# Mutating a minibinder against a putative esterase

The site posed a mixed chemical problem: a binder had to satisfy the backbone hydrogen bonds of a β-strand and cover neighboring hydrophobic helices while accommodating their charged side chains. The target was a putative esterase from Alphaproteobacteria, possibly a single domain of it. All structures and binding effects described here were predicted by computation, and none were measured.

Target sequence: MPEIGVALPSSLSGETSKVGDWIAADTGRQRPWLCGFSNGAAMAASLLLSNPGAYSGLIMIGGCFAVEDGDLPDNGLLDKPVLFCRGQFDDVIPRHKFEQAEAYLSGPSGARATFIPYEGGHELPLPIKAAVQGWLGAESR

Starting 66-residue minibinder: QERSEAILWILDGEGRLLRYIRKRDGSDTAVLYDANGRKVAELPASRAPDLFVFDPDDEEALLIAQ

Here is the predicted structure of the unmutated complex.
Amino acid sequence: MPEIGVALPSSLSGETSKVGDWIAADTGRQRPWLCGFSNGAAMAASLLLSNPGAYSGLIMIGGCFAVEDGDLPDNGLLDKPVLFCRGQFDDVIPRHKFEQAEAYLSGPSGARATFIPYEGGHELPLPIKAAVQGWLGAESR
Amino acid sequence: QERSEAILWILDGEGRLLRYIRKRDGSDTAVLYDANGRKVAELPASRAPDLFVFDPDDEEALLIAQ
């Protein structure tokens, strides 16, 4: 597998802008939730960071932030609900990238973060859909 | 199976799929799809590959999409 979690900041910035423009044009005034697995989680997080007002919140599964820890802004996700799920035995995402993501989400981000470790590796667990839907129901009150 | 793609799901507040983004096989473009799998737009730059390098397991990626 390619190494996941290694940031390519200029490439990522350009791609998040283009993807954000597509989503905004297509969803109109709806503020959708972004959900991603692995590199899709990094993309989802980057979209929310680049335009927090356009999205309701974030679900990251088996992923991390695409940028180095020092480039994550204080209050970058202020009051945003974030669900962070990872496999307890995931050996594809470097451990320190998970630790950096958890540290940012639980403190400097200002996010309302929920952390759900699951028994598994770098994979989507079978009950994840129900867990995501249940969490969304609680956050969307 | 095809080379896997990273998938970004765009959901409403009830977890229903509104759109998803998938990199097409064998090319440098990523595609935005509606919930019925119809193409809505293409990402116009070849720089998409850095964001969508890859989980080869399409079955796991589809579990969110309904």

In the starting model, W9 and L11 in the binder's first strand paired with target C35 and W33 through the backbone. Other binder strands covered target W22, and binder R19 formed a salt bridge with target D26. Each step mutated the binder and was compared with the baseline, the best design up to that point.

## Step 1: L8G

L8G was computed to be unfavorable. The leucine, in the first strand, had rested against target A44, and the glycine variant could not be placed reliably. Glycine removes hydrophobic bulk and makes a strand more flexible, and either may have contributed. L8 stayed.

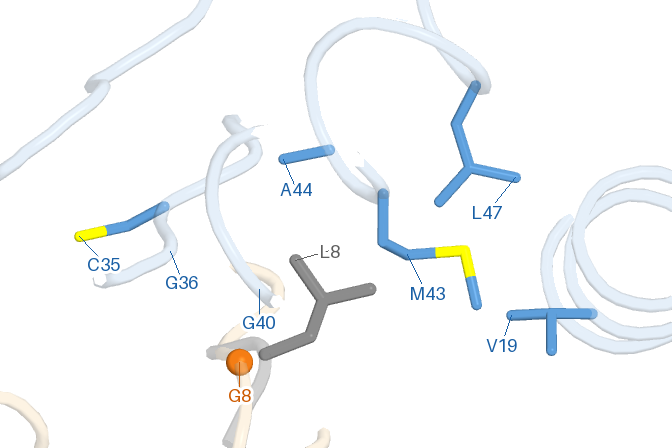
L8G near target G40, M43 and A44, with the old side chain gray, the new one orange and target residues blue. Each close-up shows one of several predicted models, with close polar atoms joined by dashes; the text follows the consensus of the predictions, so the two can differ.

## Step 2: E60A

The computed effect of E60A was neutral, so it was not kept. This loop glutamate had leaned on target L124, which alanine only grazed. A charged side chain lying against a leucine apparently contributed little.

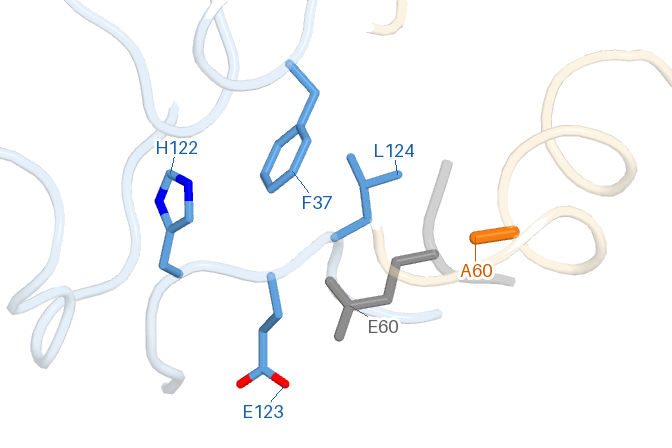
E60A near target F37, H122 and L124.

## Step 3: L51V

L51V made no appreciable predicted difference. The loop leucine had contacted target L12, E15 and M43, whereas the shorter valine retained only L12 in a shifted pose. The shift may have offset the lost reach. The baseline was unchanged.

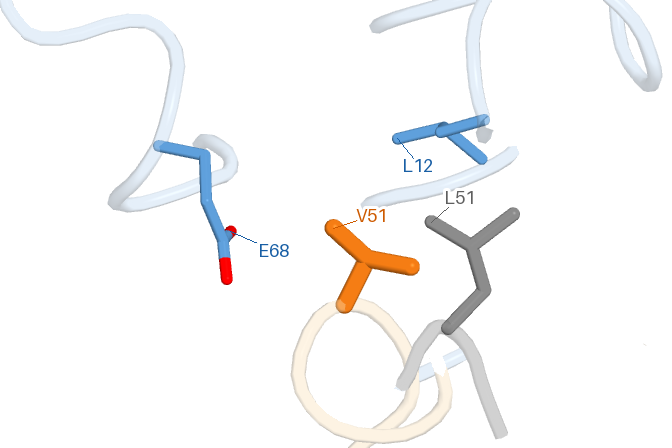
L51V near target L12 and E68, with the old binder overlaid on the new pose.

## Step 4: A30I

A30I was computed to be favorable and entered the baseline. In the third strand, alanine had just brushed target W22; isoleucine made light contact with V19 and M43 as well. Binder I21 also gained contact with target I23. A β-branched hydrophobic residue suits both a strand and this nonpolar patch, which may explain the gain despite such faint direct contacts.

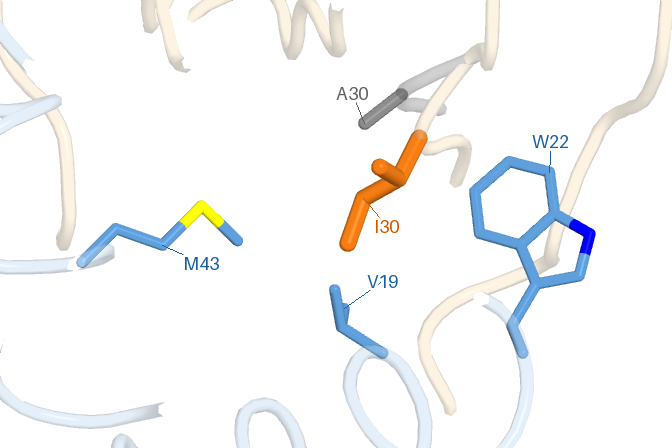
A30I near target V19, W22 and M43.

## Step 5: G15T

G15T came out as strongly unfavorable in the calculation and was discarded. The loop glycine had sat at the fringe of target Q133 and L136, and threonine left the binding mode uncertain. The loop may need a backbone conformation, or a close approach, that suits glycine.

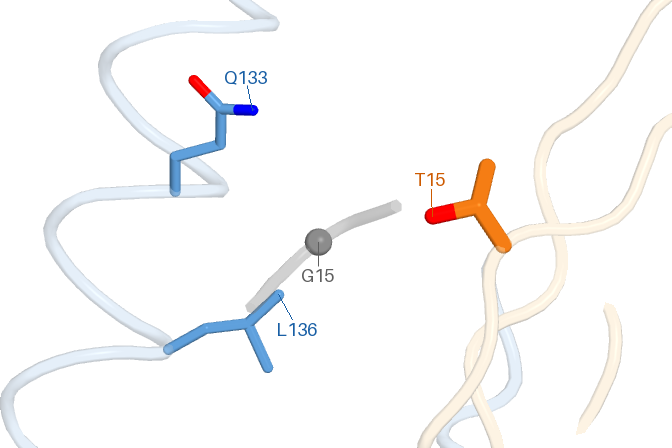
G15T near target Q133 and L136, with the variant overlaid on the earlier pose.

## Step 6: P49G

Predicted binding was essentially unchanged by P49G, and proline was retained. It had made no consistent target contact, and glycine merely skimmed target S11. Rigidity at this loop position seemed to matter little.

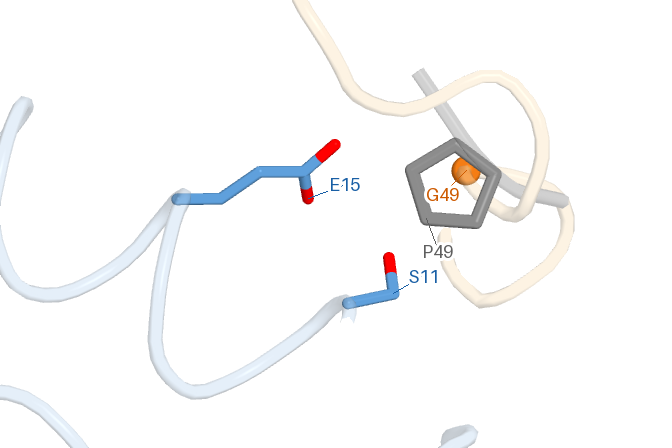
P49G near target S11 and E15.

## Step 7: L63F

The computed effect of L63F was favorable, and it was carried forward. Leucine in this C-terminal loop had contacted target L124; phenylalanine instead lay against C35, K129 and V132. Binder E59 and L62 took over L124, and binder F52 reached target I93, although binder Q66 lost a backbone hydrogen bond to target K129. The larger ring plausibly covered more nonpolar surface between the target's strand and helix.

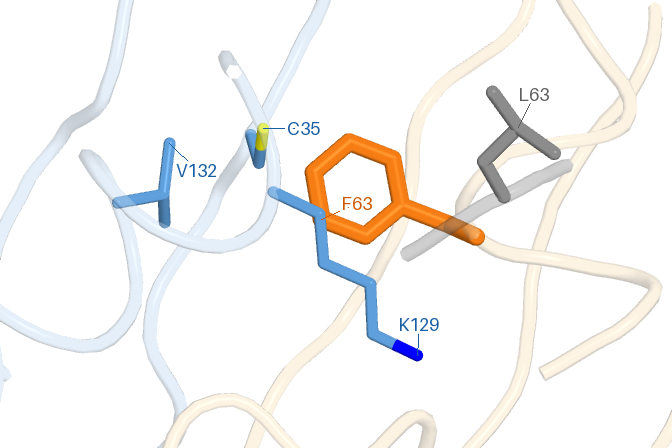
L63F near target C35, K129 and V132, with the old binder overlaid on the new pose.

## Step 8: E2S

E2S was computed to be neutral and was not adopted. Neither residue engaged the target consistently from this N-terminal position. Elsewhere, binder L8 reached target L34 and binder R47 gained a backbone hydrogen bond to target E15, without net benefit.

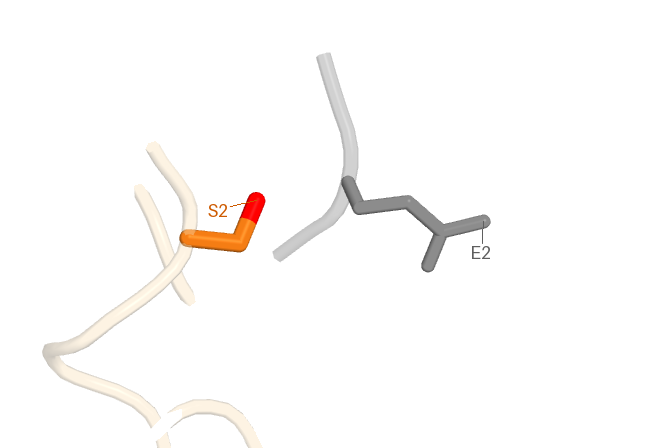
E2S, with the old binder overlaid on the new pose and no target residue close enough to draw.

## Step 9: I10L

For I10L, the prediction was strongly unfavorable. The first-strand isoleucine had contacted target I23 and P32, and the leucine variant yielded no dependable complex. The contacts did not explain so large a penalty for moving a branch point. This baseline kept I10.

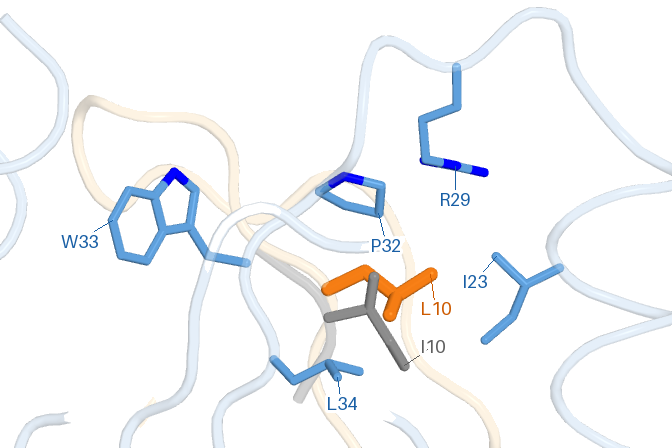
I10L near target I23, P32 and L34.

## Step 10: A6Y/I64Q/A65P

Together, A6Y/I64Q/A65P were computed to be favorable and became part of the baseline. In the first strand, alanine had contacted target N39. Tyrosine added G40, M43 and E15, hydrogen bonding to the glutamate, as suits a ring with a polar tip. Neither tail position had engaged the target steadily before; now Q64 grazed target K129, while P65 stayed free.

Binder K23 gained a salt bridge to target E15, and binder I30 and L51 reached target E15 and A7, respectively. Binder L8 lost target M43, and binder F54 lost target F37. Tyrosine made the most visible new contacts, but no mutation was tested alone, so the credit remained shared.

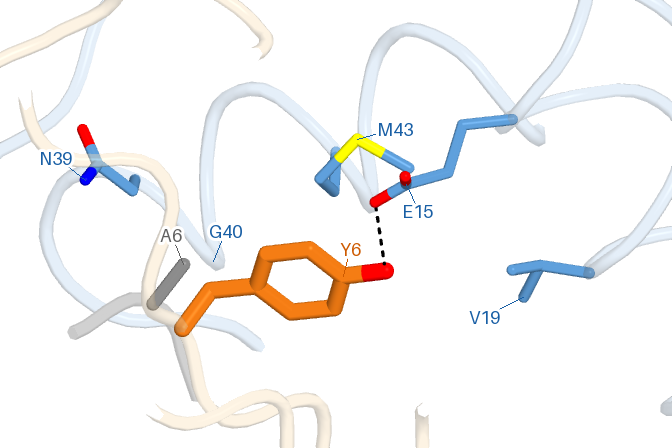
A6Y near target E15, N39, G40 and M43.

## Step 11: I10L

On the updated baseline, I10L was computed to be neutral. Leucine held target I23 but lost P32. Binder L8 and P49 reached target L34 and A7, respectively, while the salt bridge from binder K23 to target E15 disappeared. The earlier penalty therefore seemed to depend on the surrounding sequence. I10 remained.

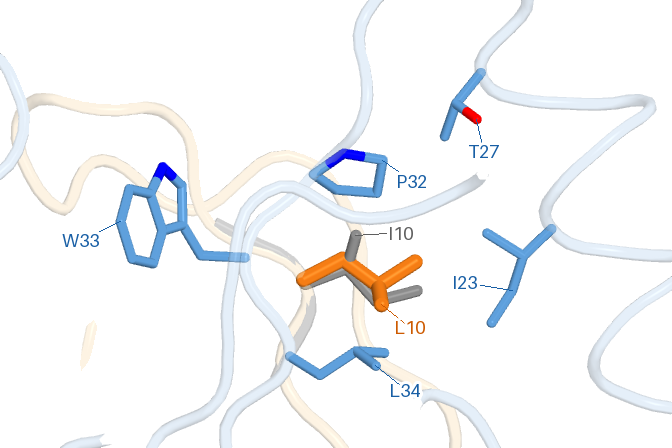
I10L near target I23, T27 and P32.

## Step 12: D55V

D55V left predicted binding about level and was set aside. The loop aspartate had only skirted target F37 and S38, and valine made no lasting contact, so the added hydrophobicity apparently found no partner. Binder L51 picked up target G5.

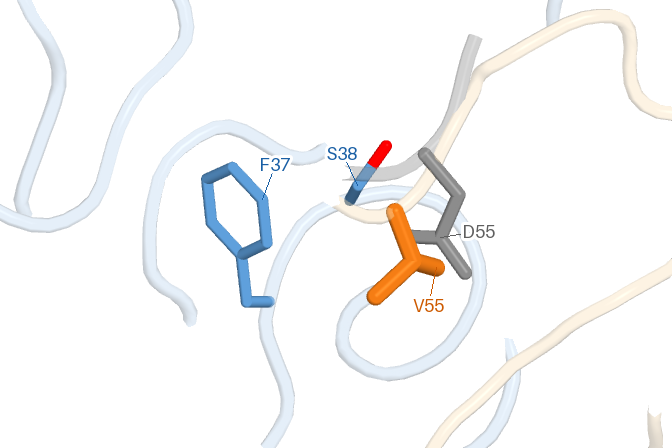
D55V near target F37 and S38.

## Step 13: E5A

The calculation was indifferent to E5A, which was not kept. Both residues made a backbone hydrogen bond from the first strand to target N39, suggesting that the side chain was dispensable. Binder F52 gained target A42, while binder L43 and P56 lost target K18 and F37, respectively.

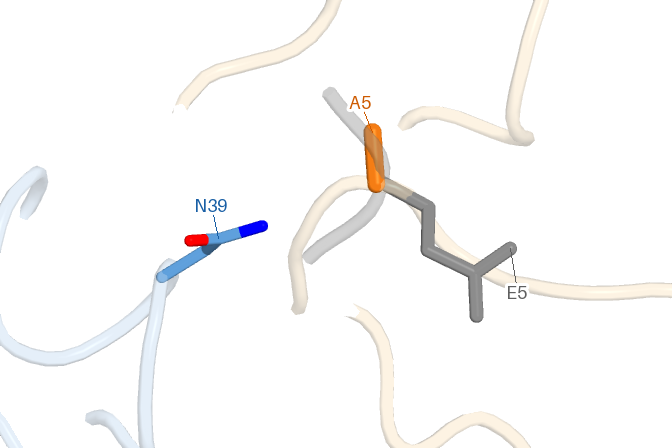
E5A beside target N39.

## Step 14: E2R

E2R had a neutral computed effect. Where glutamate had no steady partner, the long arginine reached target M1 and hydrogen bonded to the backbone of target P2. Contacts with a probably mobile chain end may be worth little. E2 stayed.

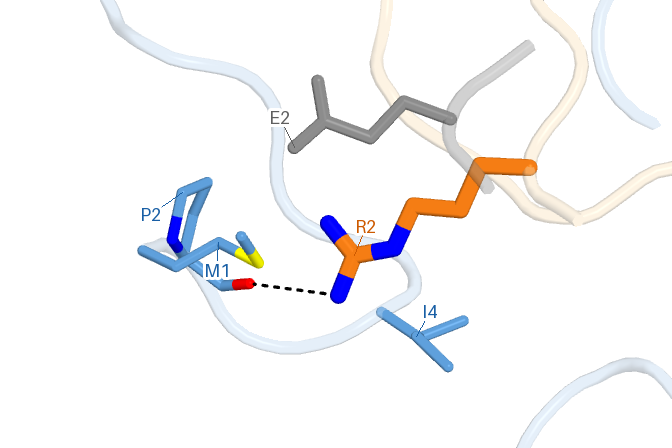
E2R near target M1, P2 and I4.

## Step 15: K23D

Reversing a charge with K23D was computed to be unfavorable. The second-strand lysine had lain along target E15 and formed a salt bridge with it. Aspartate put a negative charge beside that glutamate, so repulsion was a likely cause. The baseline kept lysine.

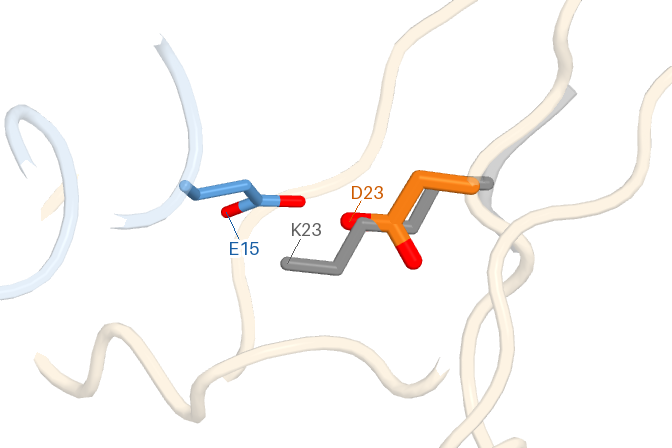
K23D beside target E15.

## Step 16: L32I

L32I proved favorable in the prediction and joined the baseline. Both residues contacted target W22 from the third strand. Binder R19 and V40 now also met W22, and binder D50 reached target L12. Binder I10 lost target I23, binder R19 lost its packing against target D26, and binder G15 lost a backbone hydrogen bond to target Q133. Isoleucine's preference for strands may have helped settle the sheet around the tryptophan.

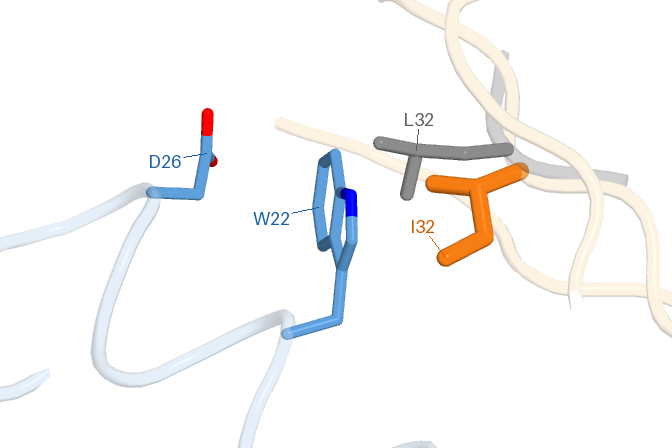
L32I near target W22 and D26.

## Step 17: I10L

With I32 in place, I10L was computed to make little difference and was not adopted. Isoleucine had contacted target P32, and leucine contacted I23 instead, apparently an even exchange of nonpolar partners.

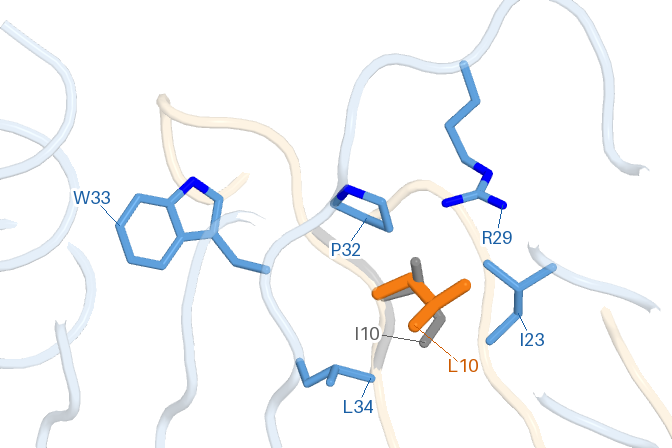
I10L near target I23, P32 and L34.

## Step 18: D12P

D12P was computed to be strongly unfavorable and was dropped. The aspartate, in the loop just after the first strand, had only faint contact with target W33 and L136, yet proline left no trustworthy binding geometry. Proline lacks an amide hydrogen and restricts the backbone, so it may have distorted the turn beside the paired strand.

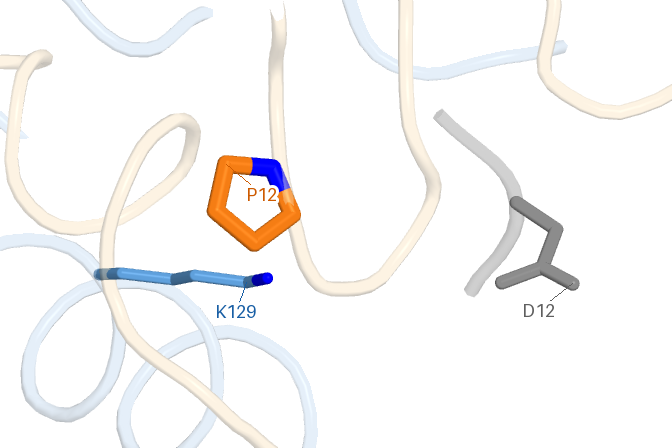
D12P near target K129, with the variant overlaid on the earlier pose.

## Step 19: K23N/L51F/D55Q

The computed outcome of K23N/L51F/D55Q was strongly unfavorable, and the baseline stood. Asparagine lost the lysine's salt bridge to target E15. In the loop, phenylalanine contacted target A7 where leucine had met N39, and glutamine lost the hydrogen bond that aspartate by then made to target S38.

The pose shifted. Binder I7 paired with the backbone of target F37, and binder I10 and L11 reached target I23 and W33, respectively. However, binder W9 lost target F37, and binder E5 and G13 lost their backbone hydrogen bonds to target N39 and S140. The lost polar contacts may have outweighed the gains, but no single mutation could be blamed.

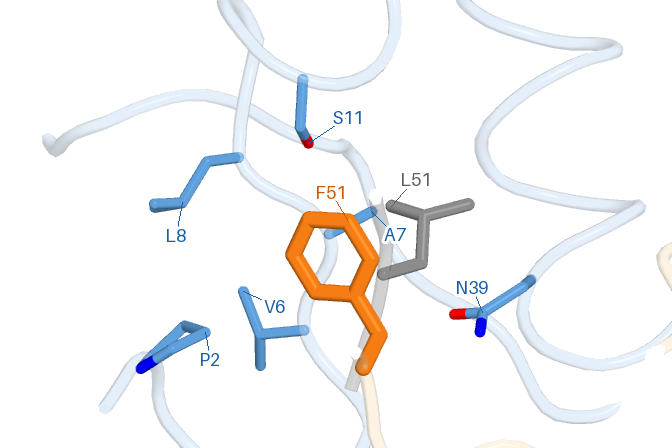
L51F near target A7, L8 and N39, with the old binder overlaid on the new pose.

## The resulting design

The best design carried A6Y/A30I/L32I/L63F/I64Q/A65P. Its computed binding was far more favorable than that of the start, and its interface was modelled with confidence.

Final sequence: QERSEYILWILDGEGRLLRYIRKRDGSDTIVIYDANGRKVAELPASRAPDLFVFDPDDEEALFQPQ

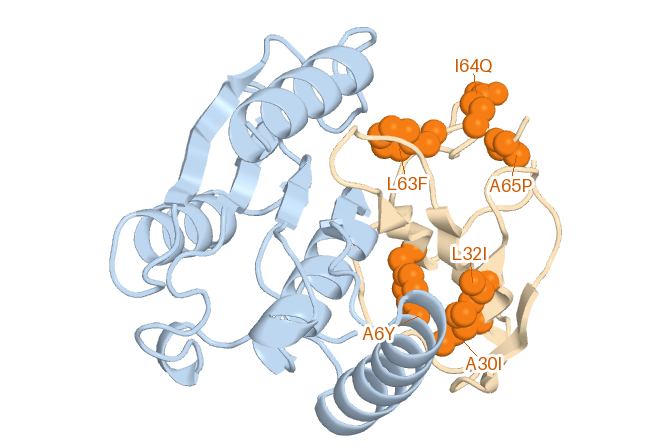
The final complex, with the target pale blue, the binder pale orange and side chains that differ from the start as orange spheres.

## What the predictions favor at this site

The predictions favored a binder strand paired with target W33 and C35 through L11 and W9, with hydrophobic L8 against target G40, M43 and A44. Binder position 10 accepted isoleucine or leucine in the later baselines. Isoleucines at binder 30 and 32 suited the helix bearing target V19 and W22, alongside binder V40, A41 and L43. Phenylalanine was preferred to leucine at binder 63, ending against target K129. Tyrosine at binder 6 covered target N39 and M43, though its benefit was never isolated.

Positive residues at binder 19 and 23 complemented target D26 and E15. The predictions argued against aspartate at binder 23, glycine at 8, threonine at 15 and proline at 12, the last two despite those positions' minimal target contact. The single substitutions tried at binder 2, 5, 49, 51, 55 and 60 offered no clear predicted gain.